# Side-chain swaps in an antibody Fv against a Pseudomonas protein

A binder for this site has to cover aromatic and aliphatic side chains while also satisfying the glutamates and glutamines that lie among them. This largely helical surface belongs to a glutamine amidotransferase type-2 domain-containing protein from Pseudomonas. All structures here are modeled, and every verdict on binding is a prediction drawn from them, not a measurement.

Target sequence: MCGITAYIANNPPGGDTMNHYQQLIADEILSVRGQKDYCLQVLSAGGLQSWESKEYSDLVEEYDQKLKGLNERLPAAG

Starting Fv: VH: QVQLVQSGAEVKKPGASVKVSCKAFGYTSTFLFIHWVRQAPGQGLEWVGWIFPASGSTNYAQKFQGRVTMTRDTSISTAYMELSRLRSDDTAVYYCARDVGPSIYLEIWGQGTMVTVSS VL: DIQMTQSPSSVSASVGDRVTIACRASESVSNYLNWYQQRPGKAPQLLIYAASNLQSGVPSRFSGSGSGTDFTLTINSLQPEDFATYYCQQSGNPTGTFGGGTKLEIK

This is the structural model for those sequences.
């Protein structure tokens, strides 16, 4: 089945334009940011017990680590 | 019109395991806790534990530590409770339940799953 | 785990009566105390959350009060559909412990 691998093979670098691989990474970053932003909204709204706040805060930390890893996959000159 | 639908009744022998499913329909969120509560025939409600589907974190009542495992598959909006080393006093209706907010009150309940353990 | 003591275990009452059900926690649960109604053969239904807040669709004859360790559910002017079993539940620590239940019977 064709997918991201076939896309990369068919779009060799020829200039400083963002390729489809970079677009897939950027889309995932936006998705993870959206999930993180929801957790931050819940935390800021208040009314959580301490153990509930811990679950959301741990998830925010997990999303921050995921965002760090995704950003490292983007080309440096990019 | 959120709805929780549970798997069908189970008959098990002592020593076996049972896995009950709880599928959410309508509005679904991994950011709400799913609780499991059981009720033996003629008895009261007994809290078994919760799972937070977004993280997979769980918390079990002390009575069930080591025998219960709660999991989820967020791709199909389904939570699971597995109880092992079944005994006759595990015979009960098992409910899943969740709220629609960030607080632990059980607004929406599944229909219940009867688990009968008999020799 | 927090122990929840519910009393009475059963009560017999007539339509129109006022009924009070008590719930006591072994340690403070602040206002994190919920009440549920369960009719025979049905899943429980939320009546009151956070000690005193009526769930949407619950008749105003139901009320809850209390905080800390002592809580009360009151039903004013009992109706035929109110004959059921009632449970309190603490939600003030990561476990969710239920009271033993109060069966409300028609007499």

Numbering is sequential along each chain. Binder residues carry the prefix VH or VL, and unprefixed residues belong to the target.

In the starting model, VH F31 lies against Y38, C39, Y56 and L59. W51 is surrounded by VH F33, VH W50, VH I104 and VL P94. E55 touches the rings of VH F33, VH W50 and VH F52 and hydrogen-bonds to VH S55 and VH S57. Along a target loop, VH P102 meets L48, while VL Y32 and the backbone of VL S91 engage Q49. Each mutant is made from, and compared with, the current lead, initially this Fv.

## 1. VH F31L

VH F31L, in CDR-H1, is expected to be a weaker binder. The phenylalanine rests against Y38, C39, Y56 and L59, and its backbone hydrogen-bonds to Y56. With leucine, the Fv cannot be placed reliably, which suggests that hydrophobic character alone does not replace the flat phenyl ring.

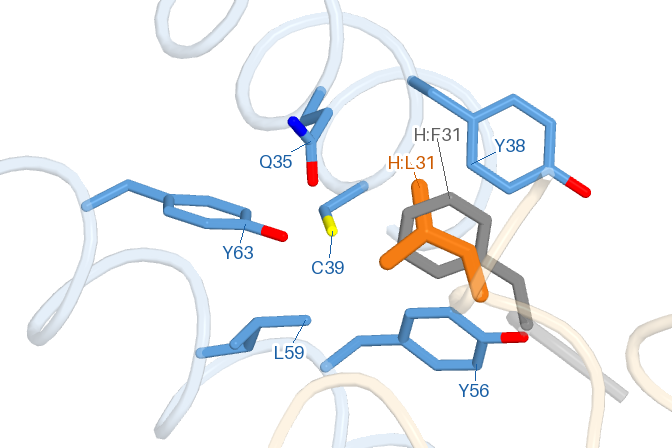
VH F31L beside Q35, Y38, C39, Y56, L59 and Y63, with the old side chain gray, the new one orange and target residues blue. Dashes in these pictures mark polar contacts in a single prediction; only those that persist from model to model count as bonds in the text.

## 2. VH F52W

Weaker binding is predicted for VH F52W in CDR-H2. The original ring lies against E55 and Y56, whereas the mutant has no dependable binding geometry. The larger, rigid indole may not fit against this stretch of helix.

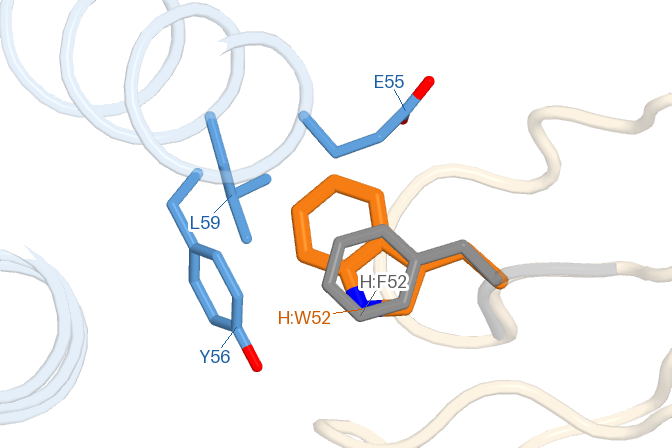
VH F52W, overlaid on the earlier pose, with E55, Y56 and L59.

## 3. VH I104P

The CDR-H3 swap VH I104P is expected to weaken binding. Isoleucine touches W51, and the proline mutant yields no trustworthy complex. Proline restricts the backbone and removes an amide hydrogen, so it may distort the loop.

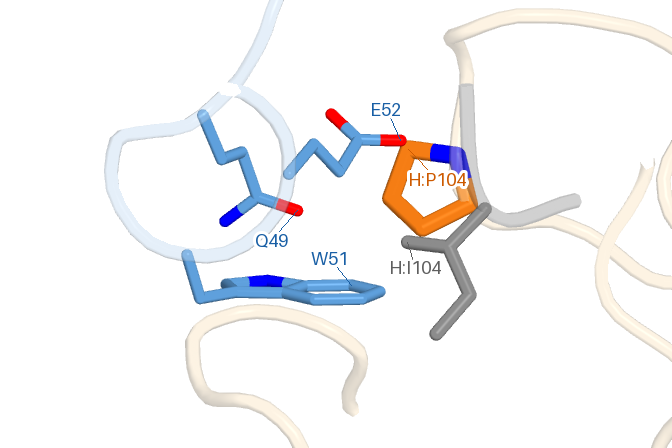
VH I104P near Q49, W51 and E52.

## 4. VH F31Y

VH F31Y is expected to bind about as well as the current lead and is not kept. Tyrosine retains the contacts with Y38, C39 and L59 and the backbone hydrogen bond to Y56. It gains a hydrogen bond to Y63 but stops packing against Y56, and the two changes may offset each other.

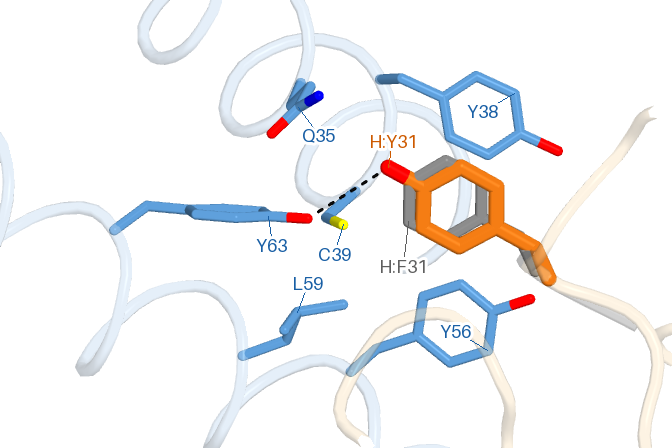
VH F31Y among Y38, C39, Y56, L59 and Y63.

## 5. VH S103N

Predicted binding is essentially unchanged by VH S103N in CDR-H3. Serine only grazes E52, and asparagine does the same. The longer amide finds no new partner, and serine stays.

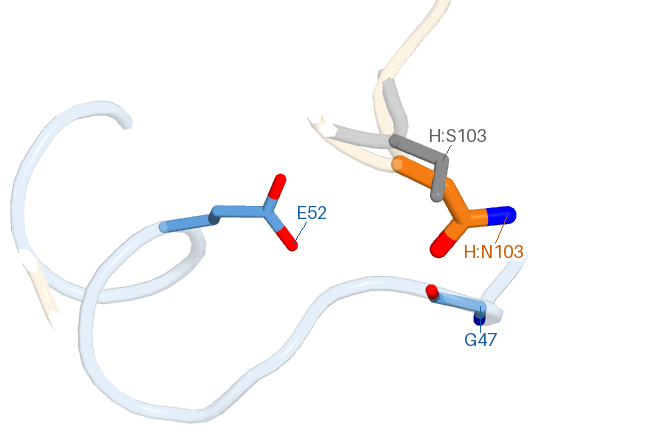
VH S103N with G47 and E52.

## 6. VH S55N

With VH S55N in CDR-H2, the Fv is expected to be a weaker binder. The serine hydrogen-bonds to E55, but the mutant's placement is uncertain. Asparagine can also donate hydrogen bonds, so the short reach and geometry of the hydroxyl probably matter.

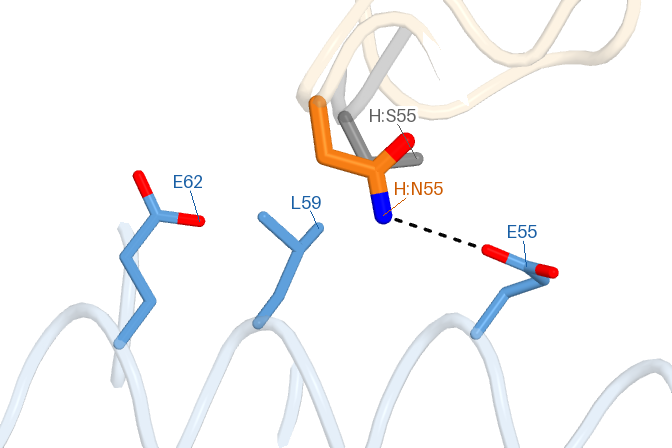
VH S55N near E55, L59 and E62.

## 7. VH F52Y

VH F52Y lowers the predicted binding strength. Phenylalanine contacts E55 and Y56, and adding one hydroxyl leaves no well-defined complex. A polar group fixed at the ring's tip may lack either room or a partner.

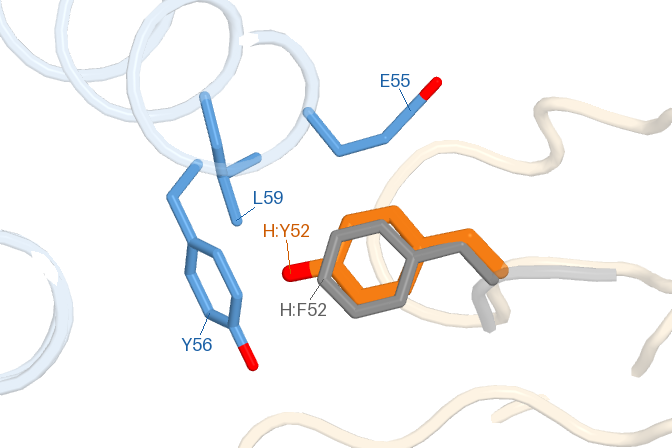
VH F52Y, superposed on the earlier pose, beside E55, Y56 and L59.

## 8. VH F52R

VH F52R is expected to be a comparable binder and is not adopted. In place of ring contacts with E55 and Y56, arginine forms a salt bridge with E55, hydrogen-bonds to its backbone and leans on L59. Elsewhere, VH A54 meets Y63, VH P102 meets V42 and the VL S91 backbone bonds to W51. However, VH F31 loses its hold on Y56 and L59, including the backbone hydrogen bond. The flexible cation appears to trade one set of interactions for another.

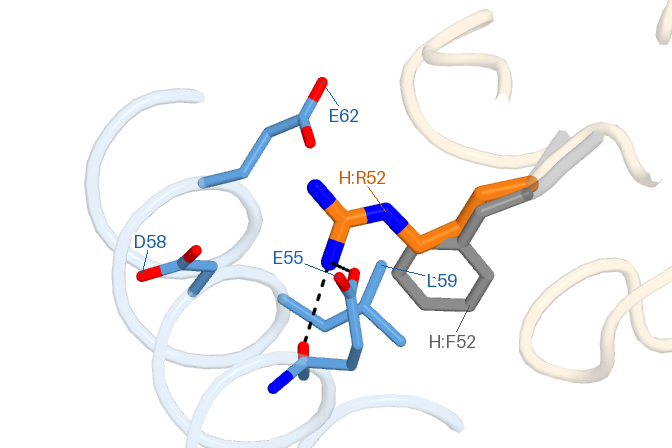
VH F52R with E55, D58, L59 and E62, the old binder overlaid on the new pose.

## 9. VL P94L

A weaker binder is expected from VL P94L in CDR-L3. The proline ring sits against W51, and no reliable arrangement emerges with leucine. Proline plausibly both shapes the loop and offers the indole a compact surface.

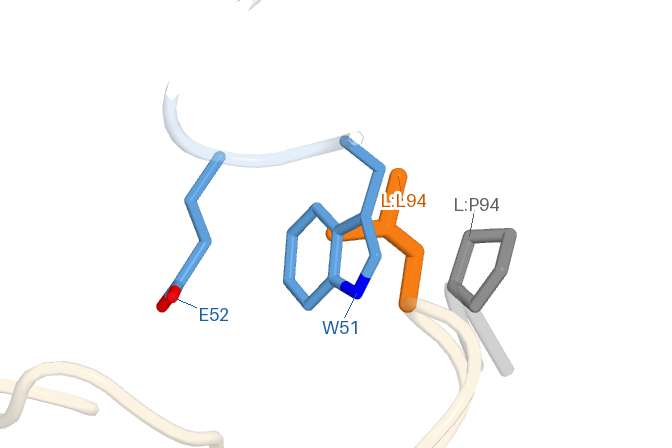
VL P94L, placed on the earlier pose, next to W51 and E52.

## 10. VH S57Y

VH S57Y, in CDR-H2, is predicted to bind more weakly. Serine hydrogen-bonds to E55, while the tyrosine mutant is too uncertainly positioned for its contacts to be read. The rigid ring may hold its hydroxyl where it cannot reach the carboxylate.

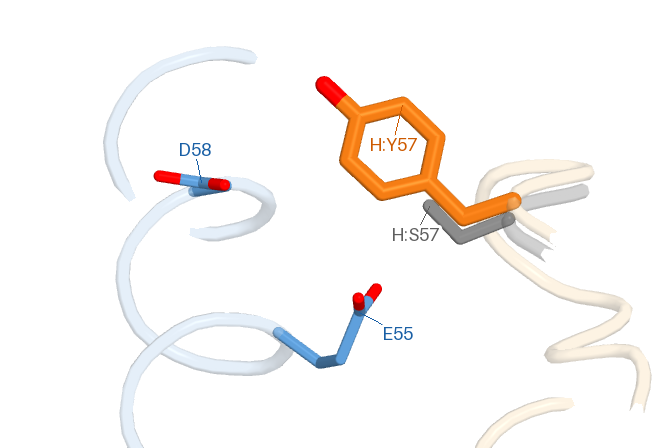
VH S57Y, overlaid on the earlier pose, with E55 and D58.

## 11. VH F33N

The CDR-H1 mutant VH F33N is expected to be a weaker binder. Phenylalanine spans W51, E52 and E55, and asparagine gives no convincing complex. A small polar amide probably cannot cover the same surface.

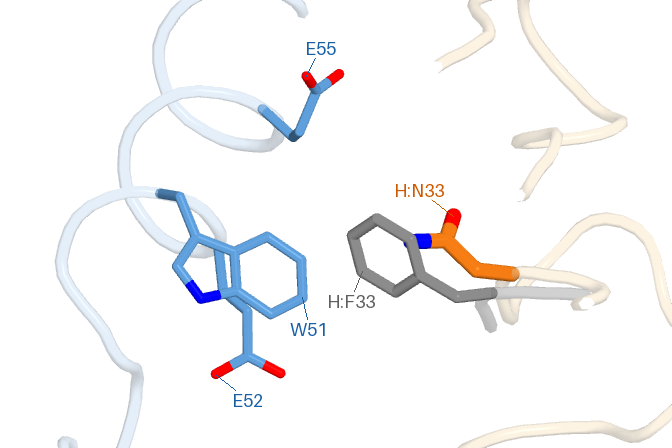
VH F33N, superposed on the earlier pose, near W51, E52 and E55.

## 12. VH Y105G

VH Y105G, in CDR-H3, is expected to be a stronger binder and becomes the current lead. Neither tyrosine nor glycine touches the target consistently, and the neighboring VH I104 loses its contact with W51. The contacts therefore do not explain the gain, though a change in loop shape or flexibility is possible.

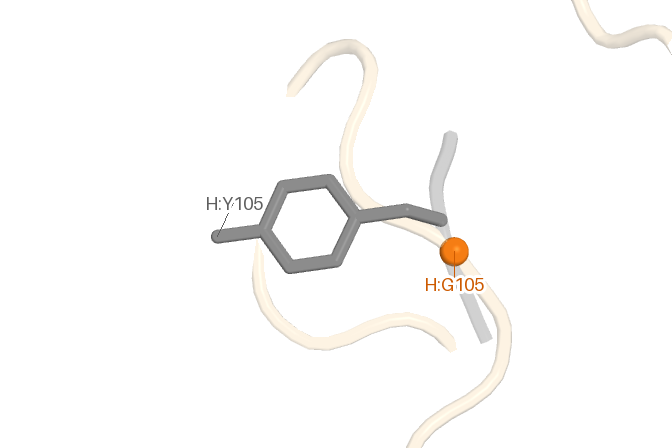
VH Y105G, with no target residue close enough to draw.

## 13. VL N93K

Adding VL N93K in CDR-L3 leaves expected binding about level, and the swap is not carried forward. Both residues only brush Q49 and W51, so the new charge has no evident partner. VH S103 gains a hydrogen bond to the G47 backbone, without a net predicted benefit.

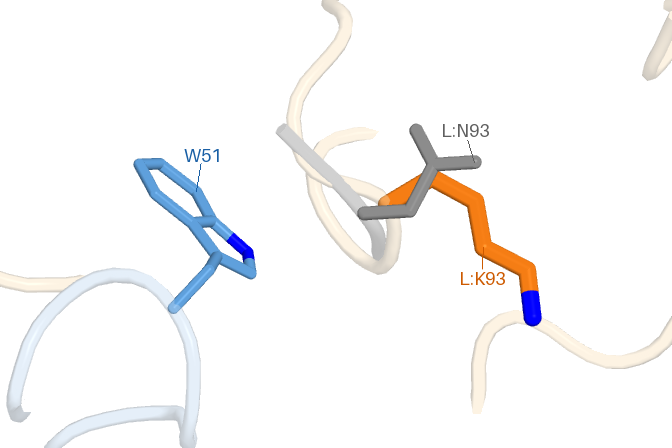
VL N93K beside W51.

## 14. VH F31H

Binding is predicted to weaken with VH F31H. In the current lead, phenylalanine contacts Q35 as well as Y38, C39, Y56 and L59. Histidine keeps the backbone hydrogen bond to Y56 and adds a bond to Y63, but packs against only Q35 and Y38. The smaller, more polar ring seems to give up more in packing than the new bond returns.

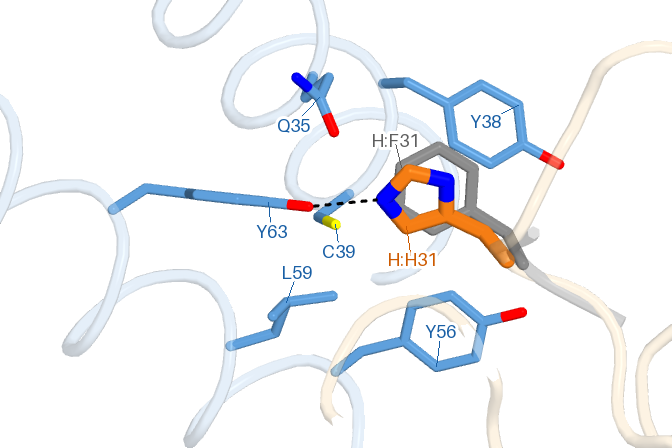
VH F31H among Q35, Y38, C39, Y56, L59 and Y63.

## 15. VH F31Y

VH F31Y, now made alongside VH Y105G, is expected to be a much weaker binder. The phenylalanine's broad contact, from Q35 to L59, gives way to a complex that cannot be modeled with confidence. The same swap is neutral in mutant 4, so tolerance of the hydroxyl apparently depends on the rest of the binder. The contacts do not establish why.

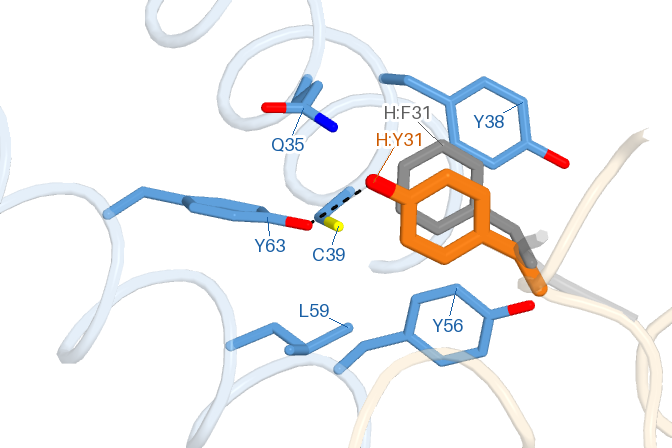
VH F31Y with Q35, Y38, C39, Y56, L59 and Y63.

## 16. VH S57R

VH S57R is expected to be a much stronger binder, and the swap joins VH Y105G in the current lead. The serine's hydrogen bond to E55 becomes a salt bridge, and the VL N93 backbone gains a hydrogen bond to W51. Arginine also comes near the positive K54, but the gains evidently outweigh any repulsion. The contrast with tyrosine suggests that a long side chain suits this position when it is flexible and complements the carboxylate.

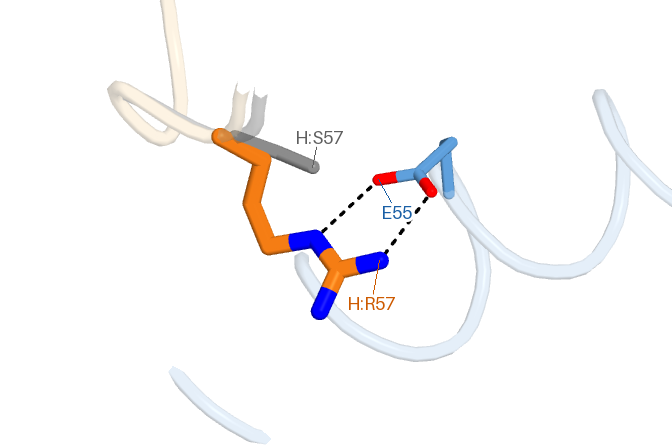
VH S57R next to E55.

## 17. VH F52Y

On the new lead, VH F52Y brings a large drop in predicted binding. Phenylalanine now lies against L59 as well as E55 and Y56, and tyrosine again produces no credible placement. Together with the tryptophan and arginine mutants, this suggests that the position accepts a flexible chain more readily than an enlarged ring.

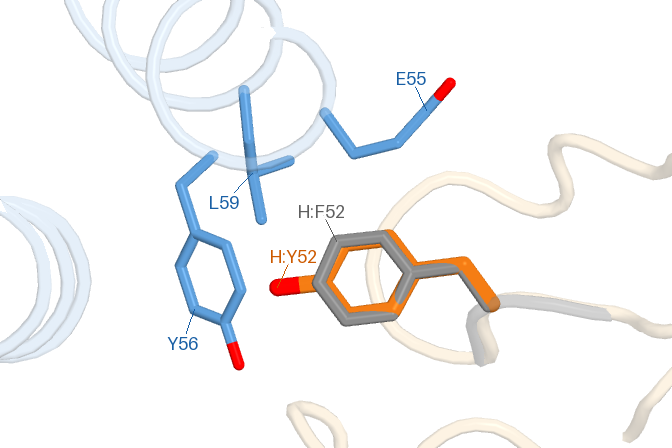
VH F52Y beside E55, Y56 and L59.

## 18. VL G92N

A much weaker binder is expected from VL G92N in CDR-L3. Glycine makes only glancing contact with Q49 and W51. Asparagine forms backbone hydrogen bonds to both, while VL N93 loses its own to W51. These contacts do not account for so large a loss. Glycine may permit a loop conformation that becomes strained once a side chain is added.

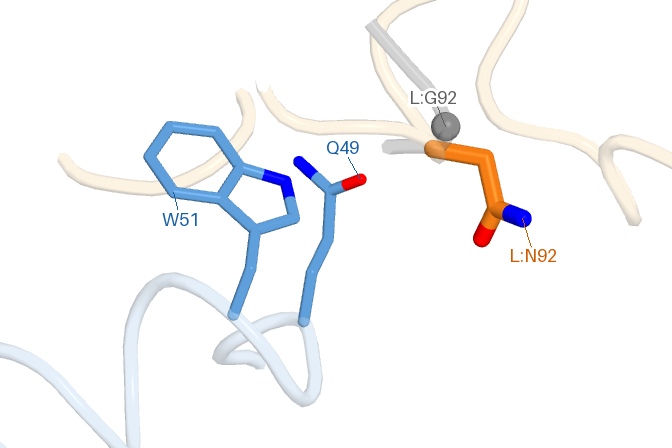
VL G92N near Q49 and W51.

## The final design

The best design is mutant 16, which carries VH Y105G and VH S57R. It is expected to be a much stronger binder than the starting Fv, although its interface is modeled with only moderate confidence.

Final Fv: VH: QVQLVQSGAEVKKPGASVKVSCKAFGYTSTFLFIHWVRQAPGQGLEWVGWIFPASGRTNYAQKFQGRVTMTRDTSISTAYMELSRLRSDDTAVYYCARDVGPSIGLEIWGQGTMVTVSS VL: DIQMTQSPSSVSASVGDRVTIACRASESVSNYLNWYQQRPGKAPQLLIYAASNLQSGVPSRFSGSGSGTDFTLTINSLQPEDFATYYCQQSGNPTGTFGGGTKLEIK

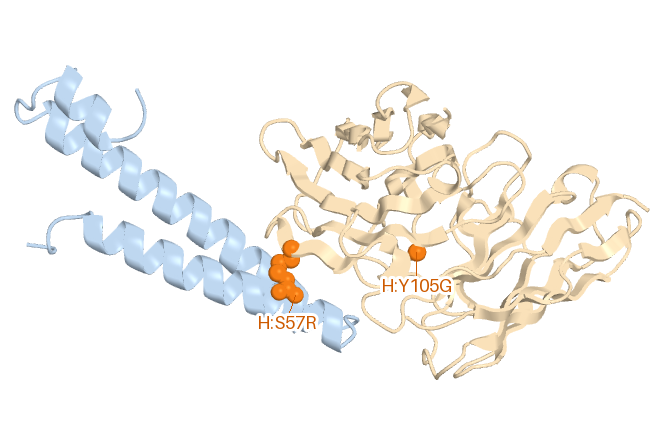
The final complex, with the target pale blue, the binder pale orange and the changes VH S57R and VH Y105G marked by orange spheres.

## What this target wants from a binder

The predictions favor an aromatic core against the helices. VH F31 covers Q35, Y38, C39, Y56, L59 and Y63 in the final model, and no tested replacement improves on it. VH F33 and VH W50 span W51 and E55, VH F52 covers E55, Y56 and L59, and VL P94 supplies a compact ring against W51.

Around E55, they favor the small hydroxyl of VH S55 and the flexible positive charge of VH R57. At the target loop, VH P102 meets L48, VL Y32 and VL S91 hold Q49, and VH S103 hydrogen-bonds to the G47 backbone and to nearby E52. Glycine is preferred to tyrosine at VH 105 and to asparagine at VL 92, despite making little or no direct contact.

The models argue against enlarged rings at VH 52, tyrosine at VH 57, asparagine at VH 33 or VH 55, and leucine, histidine or, in the improved background, tyrosine at VH 31. They also disfavor introducing proline at VH 104 or exchanging it for leucine at VL 94. An extra hydrogen bond alone is a poor guide, since several mutants gain one with no rise in predicted binding.